The target is a DUF4160 domain-containing protein from an unclassified Bifidobacterium.

Target sequence: MTELFRVMGYSVFFSSQDMHHGVHVHVGKGRKRDLGKFILTKDGHASLAHNRGGLSDYEILKIQDAVEERYKKIVDRWSYQFGSDYHFDK

Starting minibinder sequence: SEAERERRFNALVRRAKRQLRRLFKIAPGNPVLAVFQRRFERLDRRFQAMGPGQREEARETARRFRRQFQNFQQYRRRLLAEHRRQRRQNQ

Structure prediction before any mutation:
């Protein structure tokens, strides 16, 4: 698990178990590791994959903004950690 | 054409701003509306700053704006429905 940043008390991170998928991030808090997931798109945006944790509309929008603001850094970090042959699921 | 694309985009921006103004009267200080407002402003600035050599980027920015506008319309419908329910309860 690699924490990339925190926003509103949520952790946004990589999980090593997901390295077979396109570039994506998980949202967690404390022991809860799967509250939400964002897929990074090749267009430079973030798409909500799920919100199983029931985050509010405001929280989802703010986390989405935070991921998009850090888009290049996140992709570069993914490449460093999981390999330069990464892809985007879209 | 490029001119037609710009006119359609500017019209959509004006529509979004108009709808936001009306919603802020109903729900002053609503933080979700503020997020949509900032997103619209950022995309508008990006679109207006693009020159002739950035046609594909301009198209993508306009597509992103339309997607955000659709998301905004879904939220707007929920907000208006909740406002109508609140008014009925207060009568």
């Amino acid at each position: 698990m690699t924490e990339l940043f925190r926003v509103m008390g949520y952790s946004v991170f990589f999980s090593s178990q997901d390295m077979h998928h396109g570039v994506h991030v998980h949202v967690g808090k404390g022991r809860k590791r799967d509250l939400g997931k964002f897929i990074l798109t090749k267009d430079g945006h973030a798409s909500l994959a799920h919100n199983r944790g029931g985050l509010s509309d405001y929280e989802i929008l703010k986390i989405q903004d935070a991921v998009e603001e850090r888009y290049k850094k996140i992709v570069d970090r993914w490449s460093y950690q999981f390999g330069s042959d990464y892809h985007f699921d879209k | 054409s490029e001119a037609e694309r710009e006119r359609r985009f500017n019209a959509l921006v004006r529509r979004a701003k108009r709808q936001l103004r009306r919603l802020f009267k109903i729900a002053p200080g609503n933080p979700v509306l503020a997020v949509f407002q900032r997103r619209f402003e950022r995309l508008d600035r990006r679109f207006q700053a693009m020159g002739p050599g950035q046609r594909e980027e301009a198209r993508e920015t306009a597509r992103r704006f339309r997607r955000q506008f659709q998301n905004f319309q879904q939220y707007r419908r929920r907000l208006l429905a909740e406002h109508r329910r609140q008014r009925r309860q207060n009568q």

Every structure and binding outcome described here comes from computation, and none is an experimental measurement.

## Trial 1: Val35Trp

Val35, on helix 2 of the binder, rests against the target's Tyr58 and Leu61. Changing it to tryptophan reduces predicted binding, so the starting design remains the incumbent. The variant cannot be placed reliably on the target, possibly because the indole ring needs more room than this spot offers.

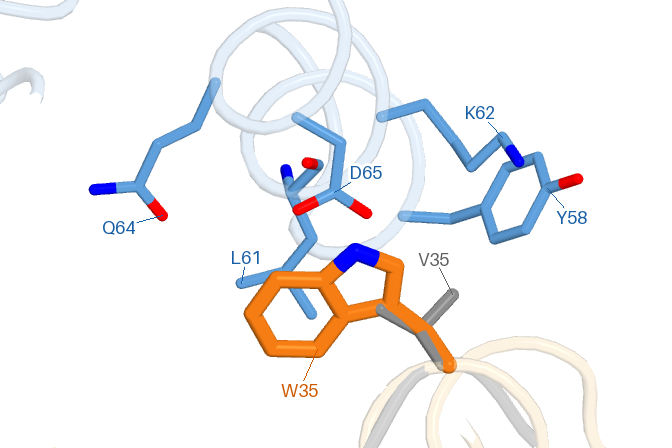
Val35Trp laid onto the incumbent's pose, with the old side chain in gray, the new one in orange and target residues, including Tyr58 and Leu61, in blue. In every panel, a dashed line is a polar contact in that particular model; the description keeps to bonds found in a majority of the models.

## Trial 2: Arg64Met

Methionine replaces Arg64 on binder helix 3, which lies against the target's His45, hydrogen-bonds to it and forms a salt bridge with target Glu68. Computed binding goes down. No dependable complex emerges, and a likely reason is that methionine keeps much of arginine's length but offers no charge to an acidic neighbor.

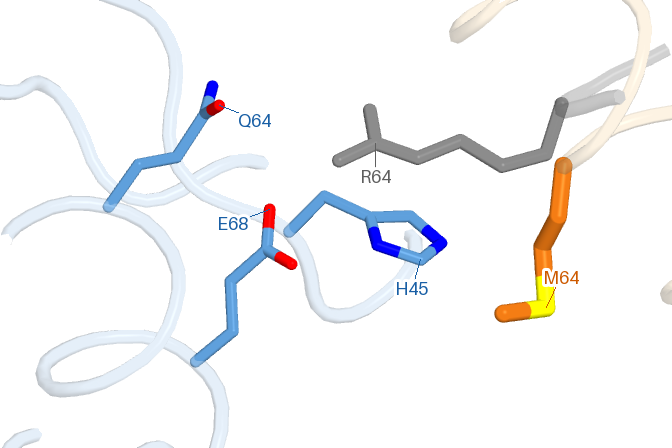
Arg64Met beside target His45, Gln64 and Glu68.

## Trial 3: Arg39Lys

This mutation puts lysine in place of Arg39 on binder helix 2. On the target, the arginine touches Leu61, hydrogen-bonds to that residue's backbone and to Gln64, and pairs with Asp65. The variant comes out behind in the prediction, with no well-defined binding position. Positive charge alone seems insufficient, perhaps because lysine's single amine cannot span the partners that a guanidinium group reaches.

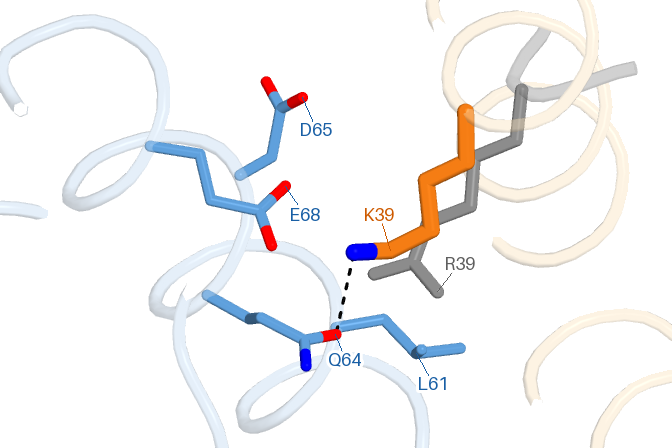
Arg39Lys with target Leu61, Gln64, Asp65 and Glu68.

## Trial 4: Val35Phe

Phenylalanine takes the place of binder Val35, next to the target's Tyr58 and Leu61. The mutation is expected to hurt binding, and it leaves the binder's placement uncertain. With both aromatic replacements behind valine, the site appears to suit a compact hydrophobic side chain.

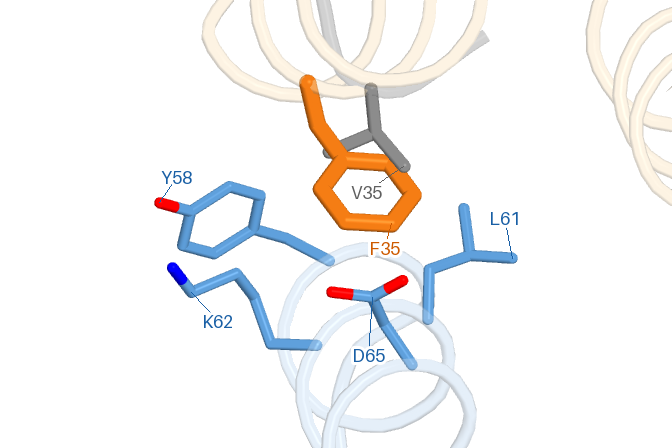
Val35Phe among target Tyr58, Leu61, Lys62 and Asp65.

## Trial 5: Arg39Leu

Binder Arg39, which hydrogen-bonds to the target's Leu61 backbone and Gln64 and pairs with its Asp65, becomes leucine. Predicted binding is reduced. There is no trustworthy pose to inspect, but leucine cannot make those polar interactions and presumably adds too little packing to offset them.

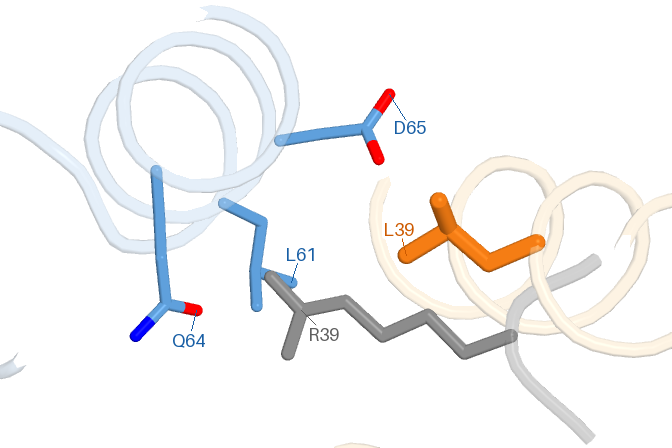
Arg39Leu near target Leu61, Gln64 and Asp65.

## Trial 6: Arg39Tyr

Tyrosine is substituted for the same binder arginine, the partner of target Leu61, Gln64 and Asp65. This is predicted to diminish binding, and the starting design is still the incumbent. The variant's contacts cannot be assigned with confidence. Tyrosine can donate a hydrogen bond, but its rigid ring may fit poorly where arginine bends into place.

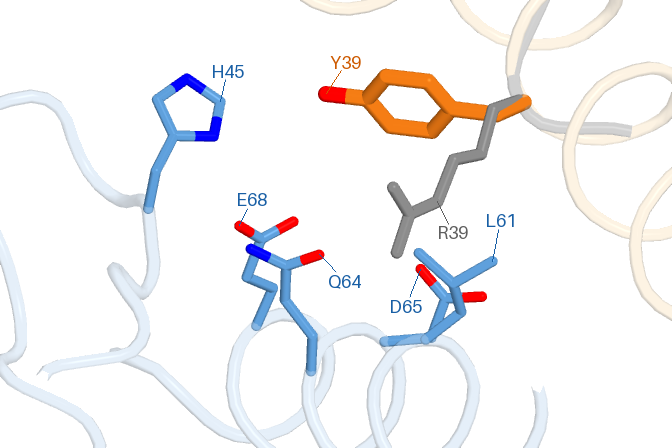
Arg39Tyr overlaid on the incumbent's pose, with target His45, Leu61, Gln64, Asp65 and Glu68.

## Trial 7: Asn71Gln

Asn71, on binder helix 3, has no consistent contact with the target, and this mutation lengthens it to glutamine. Predicted binding is greatly improved, and the variant becomes the incumbent.

Binder Gln71 hydrogen-bonds to target Gln64, probably because the extra methylene brings its amide within reach. Elsewhere on the helix, Arg67 settles against target His45, and Glu60 is no longer close to the like-charged target Asp43. Binder Arg64 gives up its hydrogen bond to target His45 and its salt bridge with target Glu68. The benefit may therefore reflect a wider adjustment as well as the new bond.

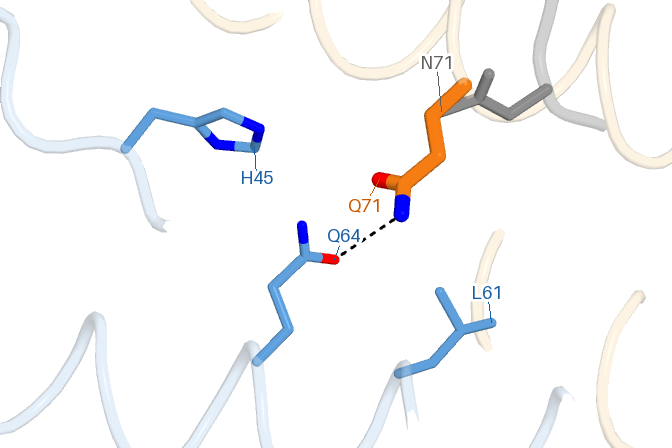
Asn71Gln with target His45, Leu61 and Gln64.

## Trial 8: Phe36Ile

Phe36, on binder helix 2, leans on the target's Leu61 and is changed to isoleucine. The variant comes out behind the incumbent in the prediction. Ile36 still touches Leu61, so the contacts alone do not explain the drop, though a broad ring may cover the leucine better.

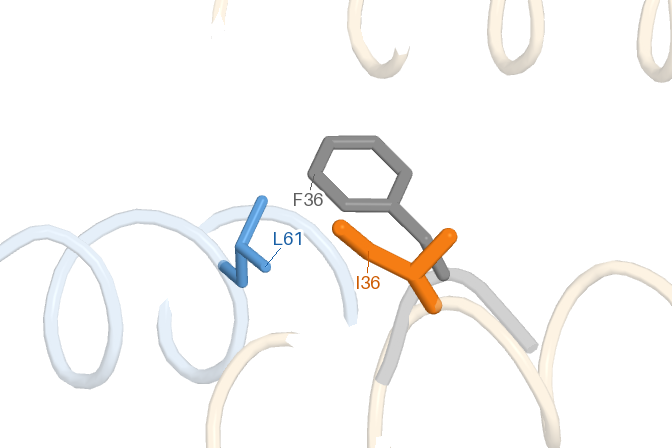
Phe36Ile next to target Leu61.

## Trial 9: Val32His

Histidine replaces Val32, which sits on binder helix 2 against the target's Asp57 and Tyr58. Computed binding goes down sharply, and no reliable bound arrangement is found. A larger, more polar ring plausibly disrupts the close fit that valine allows.

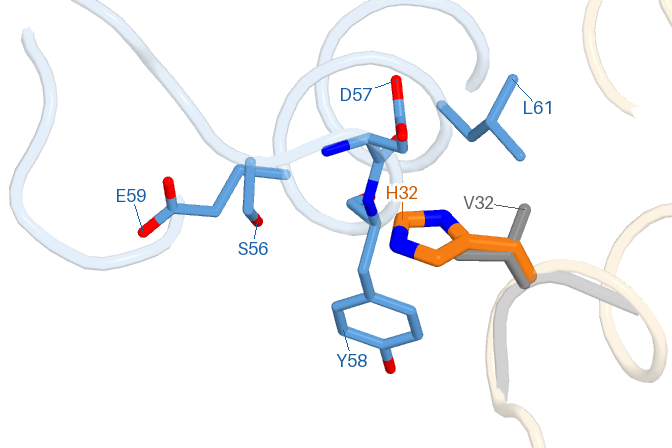
Val32His superimposed on the incumbent's pose, near target residues including Asp57 and Tyr58.

## Trial 10: Gln68Ser

Gln68, on binder helix 3, only grazes the target's His45 and is shortened to serine. Predicted binding is essentially unchanged, and the incumbent keeps its glutamine.

Ser68 makes no lasting target contact. On binder helix 2, Val35 gains contact with target Lys62, and Arg42 forms salt bridges with target Asp65 and Glu69. Binder Arg38 is no longer near Lys62, and binder Arg39 stops packing against target Leu61. These shifts bring no net benefit, and the glutamine seems to contribute little in this design.

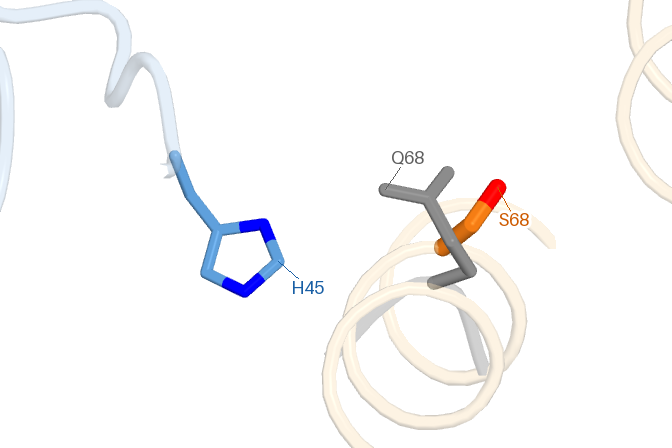
Gln68Ser beside target His45.

## Trial 11: Arg39Leu

Leucine again replaces binder Arg39, now in the design carrying Gln71, where the arginine still engages target Leu61, Gln64 and Asp65. The mutation is expected to hurt binding severely.

Leu39 lies against Leu61 and Asp65 without the polar bonds, and the binder shifts on the target. Binder Arg42 gains salt bridges with target Asp65 and Glu69, while binder Tyr75 loses contact with target Asp57. Leucine's shape may be accommodated only at a cost to the overall fit.

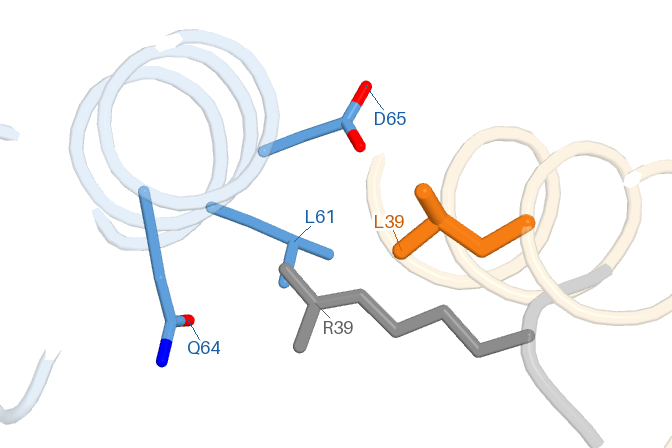
Arg39Leu alongside target Leu61, Gln64 and Asp65.

## Trial 12: Arg39Ile

Isoleucine now stands in for binder Arg39, with its hydrogen bonds to the target's Leu61 backbone and Gln64 and its salt bridge to Asp65. The variant comes out ahead in the prediction, so Arg39Ile joins Asn71Gln in the incumbent.

Ile39 rests on Leu61 and Asp65. Binder Val35 adds contact with target Lys62, and binder Arg42 pairs with Asp65 and lies along target Glu69. Leucine touches the same two residues and also brings in Arg42, so the difference probably lies in shape. Isoleucine branches closer to the backbone and may pack well enough to outweigh the lost polar bonds.

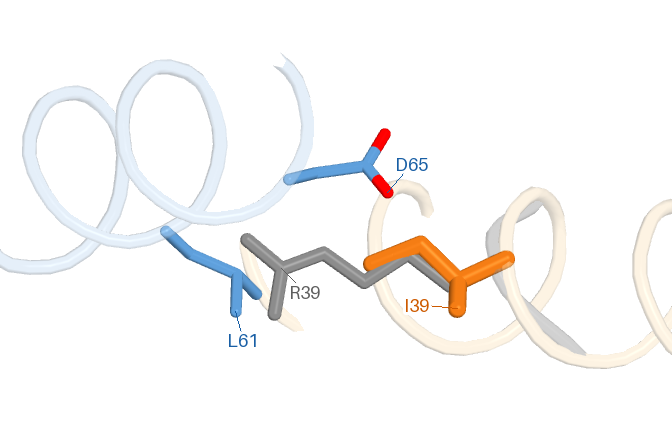
Arg39Ile with target Leu61 and Asp65, the previous binder laid onto the new pose.

## Trial 13: Pro31Phe

Pro31, on binder helix 2, meets the target's Tyr58 and is mutated to phenylalanine. Predicted binding is greatly reduced, leaving no credible pose. The larger side chain may crowd the tyrosine, and losing proline's backbone constraint could also alter this part of the helix.

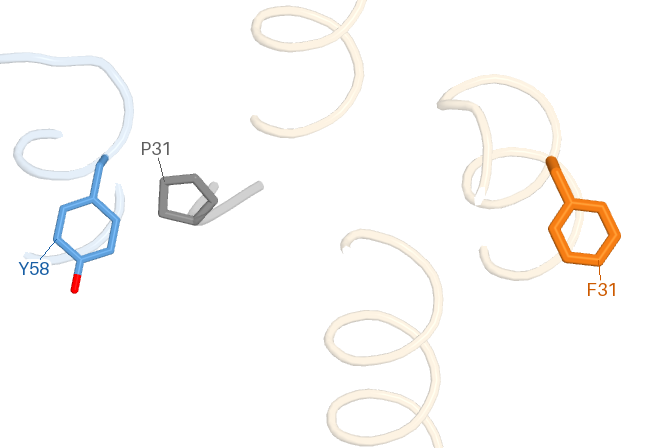
Pro31Phe placed on the incumbent's pose, beside target Tyr58.

## Trial 14: Arg46Val

Valine replaces Arg46, which reaches from binder helix 2 to form a salt bridge with the target's Glu69. The variant falls far behind in the prediction, and its position on the target is unresolved. Valine is short and uncharged, so the missing ion pair is a likely cause, though its weaker preference for helices could contribute.

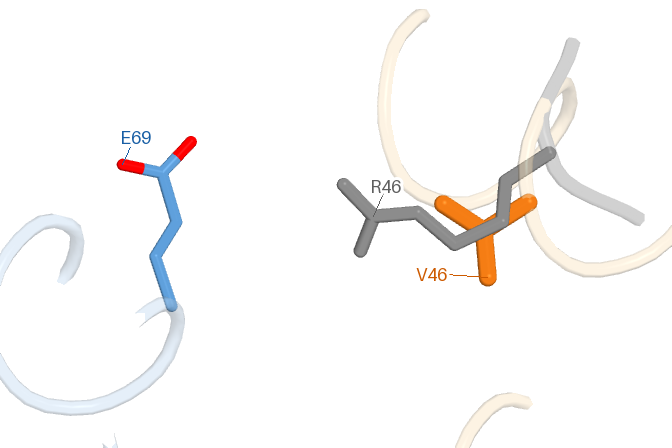
Arg46Val with target Glu69.

## Trial 15: Arg42Met

Arg42, on binder helix 2, forms salt bridges with the target's Asp65 and Glu69 and also lies against the latter. Exchanging it for methionine is predicted to diminish binding substantially. The modelled complex is too uncertain to read, but the result suggests that a long, flexible side chain needs a positive tip to suit this acidic patch.

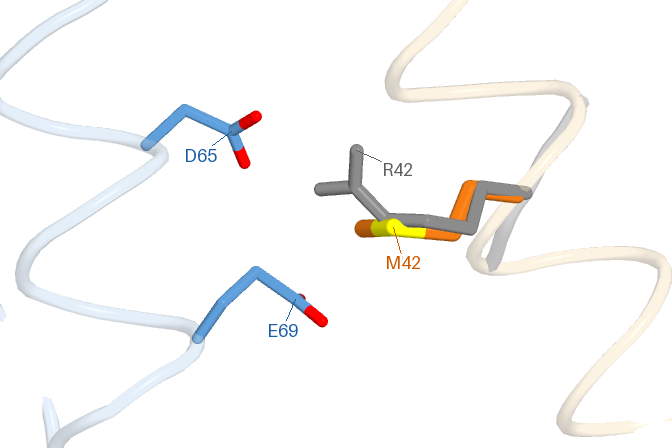
Arg42Met laid over the incumbent's pose, with target Asp65 and Glu69.

## Trial 16: Val32Tyr

Binder Val32, in contact with the target's Asp57 and Tyr58, is changed to tyrosine. Computed binding drops steeply, and the binder finds no convincing placement. Tyrosine and histidine both bring a bulky ring with polar atoms, which suggests that this position prefers something small and nonpolar.

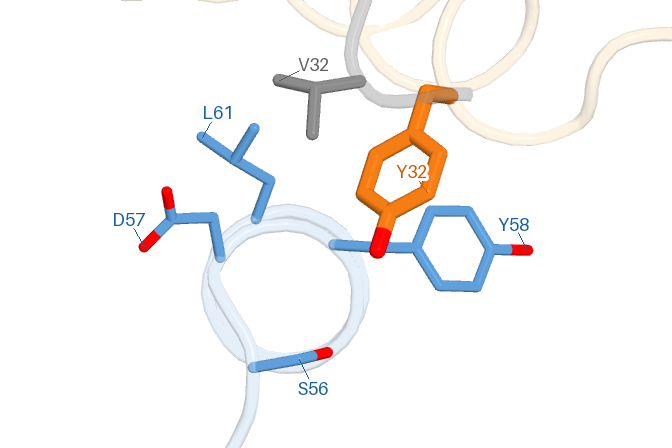
Val32Tyr among target Ser56, Asp57, Tyr58 and Leu61.

## Trial 17: Arg64His

Histidine replaces Arg64 on binder helix 3. In the incumbent, this arginine lies against the target's Glu68, hydrogen-bonds to its backbone and pairs with target Glu69. The mutation is expected to hurt binding badly, and no firm contacts can be assigned. Histidine is shorter and mostly neutral, so this result and the methionine variant together point to a need for both reach and charge.

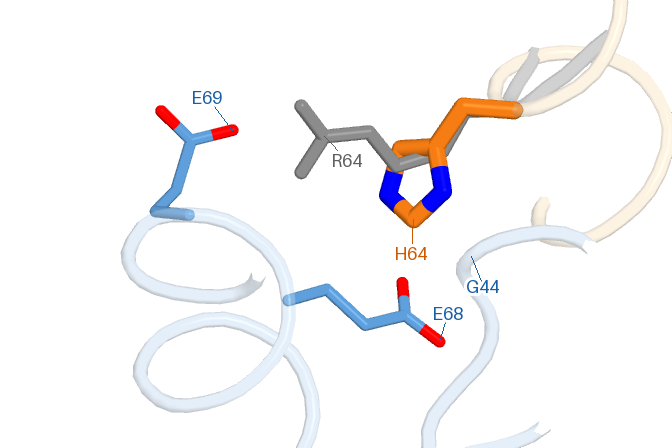
Arg64His overlaid on the incumbent's pose, near target Gly44, Glu68 and Glu69.

## Trial 18: Phe36Tyr

Binder Phe36, which rests on the target's Leu61, gains a hydroxyl by becoming tyrosine. This is predicted to boost binding, and the mutation is carried forward.

Tyr36 keeps the Leu61 contact, while binder Gln68 gains a hydrogen bond to target Gln64. Unlike isoleucine, tyrosine preserves the ring that seems to suit this spot. The hydroxyl has no identified target partner, so its effect may be indirect.

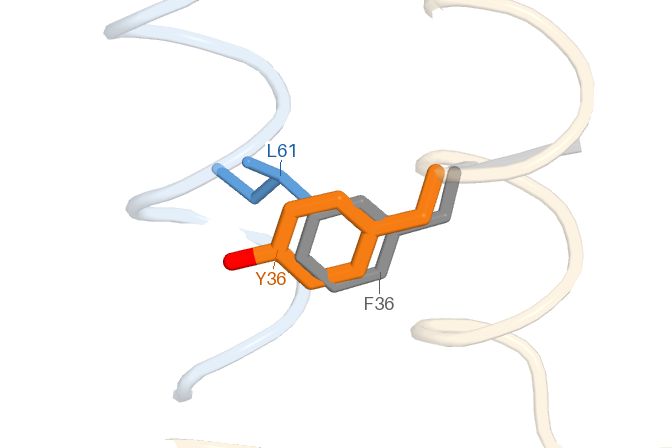
Phe36Tyr against target Leu61.

## The resulting design

The best design overall is Phe36Tyr/Arg39Ile/Asn71Gln, which comes out far ahead of the starting design in the prediction and has a confidently modelled interface.

Final sequence: SEAERERRFNALVRRAKRQLRRLFKIAPGNPVLAVYQRIFERLDRRFQAMGPGQREEARETARRFRRQFQQFQQYRRRLLAEHRRQRRQNQ

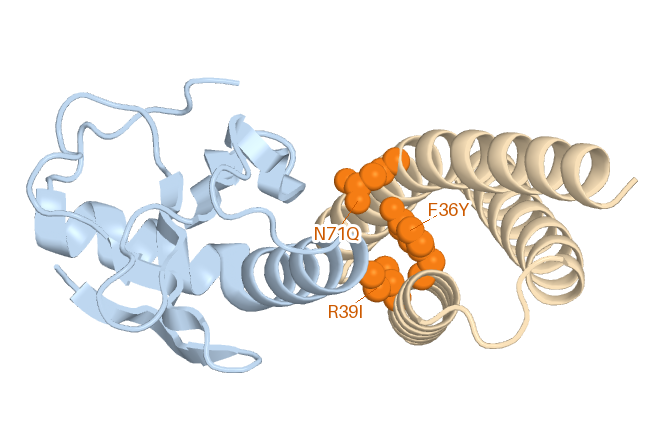
The whole final complex, with the target in pale blue, the binder in pale orange and the Phe36Tyr/Arg39Ile/Asn71Gln side chains as orange spheres.

## What this target wants from a binder

The predictions favor closely fitted, largely nonpolar side chains on binder helix 2, facing the target helix that carries Tyr58 and Leu61. Compact residues do best at binder positions 31, 32 and 35, namely proline and two valines. Position 36 prefers an aromatic ring, with tyrosine ahead of phenylalanine. Position 39 appears sensitive to shape, since with Gln71 present isoleucine is ahead of arginine while leucine is far behind.

Around this patch, the predictions favor long polar side chains. Binder Arg42, Arg46 and Arg64 engage the acidic cluster of target Asp65, Glu68 and Glu69, and glutamine at binder position 71, the largest predicted gain, reaches target Gln64. The final model also places binder Glu60 with target Lys72, binder Arg67 with target Asp43 and His45, and binder Tyr75 and Arg78 with target Asp57, although no trial tests those positions.

The predictions argue against bulky rings at binder positions 31, 32 and 35, isoleucine at 36, and lysine, leucine or tyrosine at 39. They also disfavor giving up the arginines at 42, 46 and 64, where every replacement tried lowers computed binding.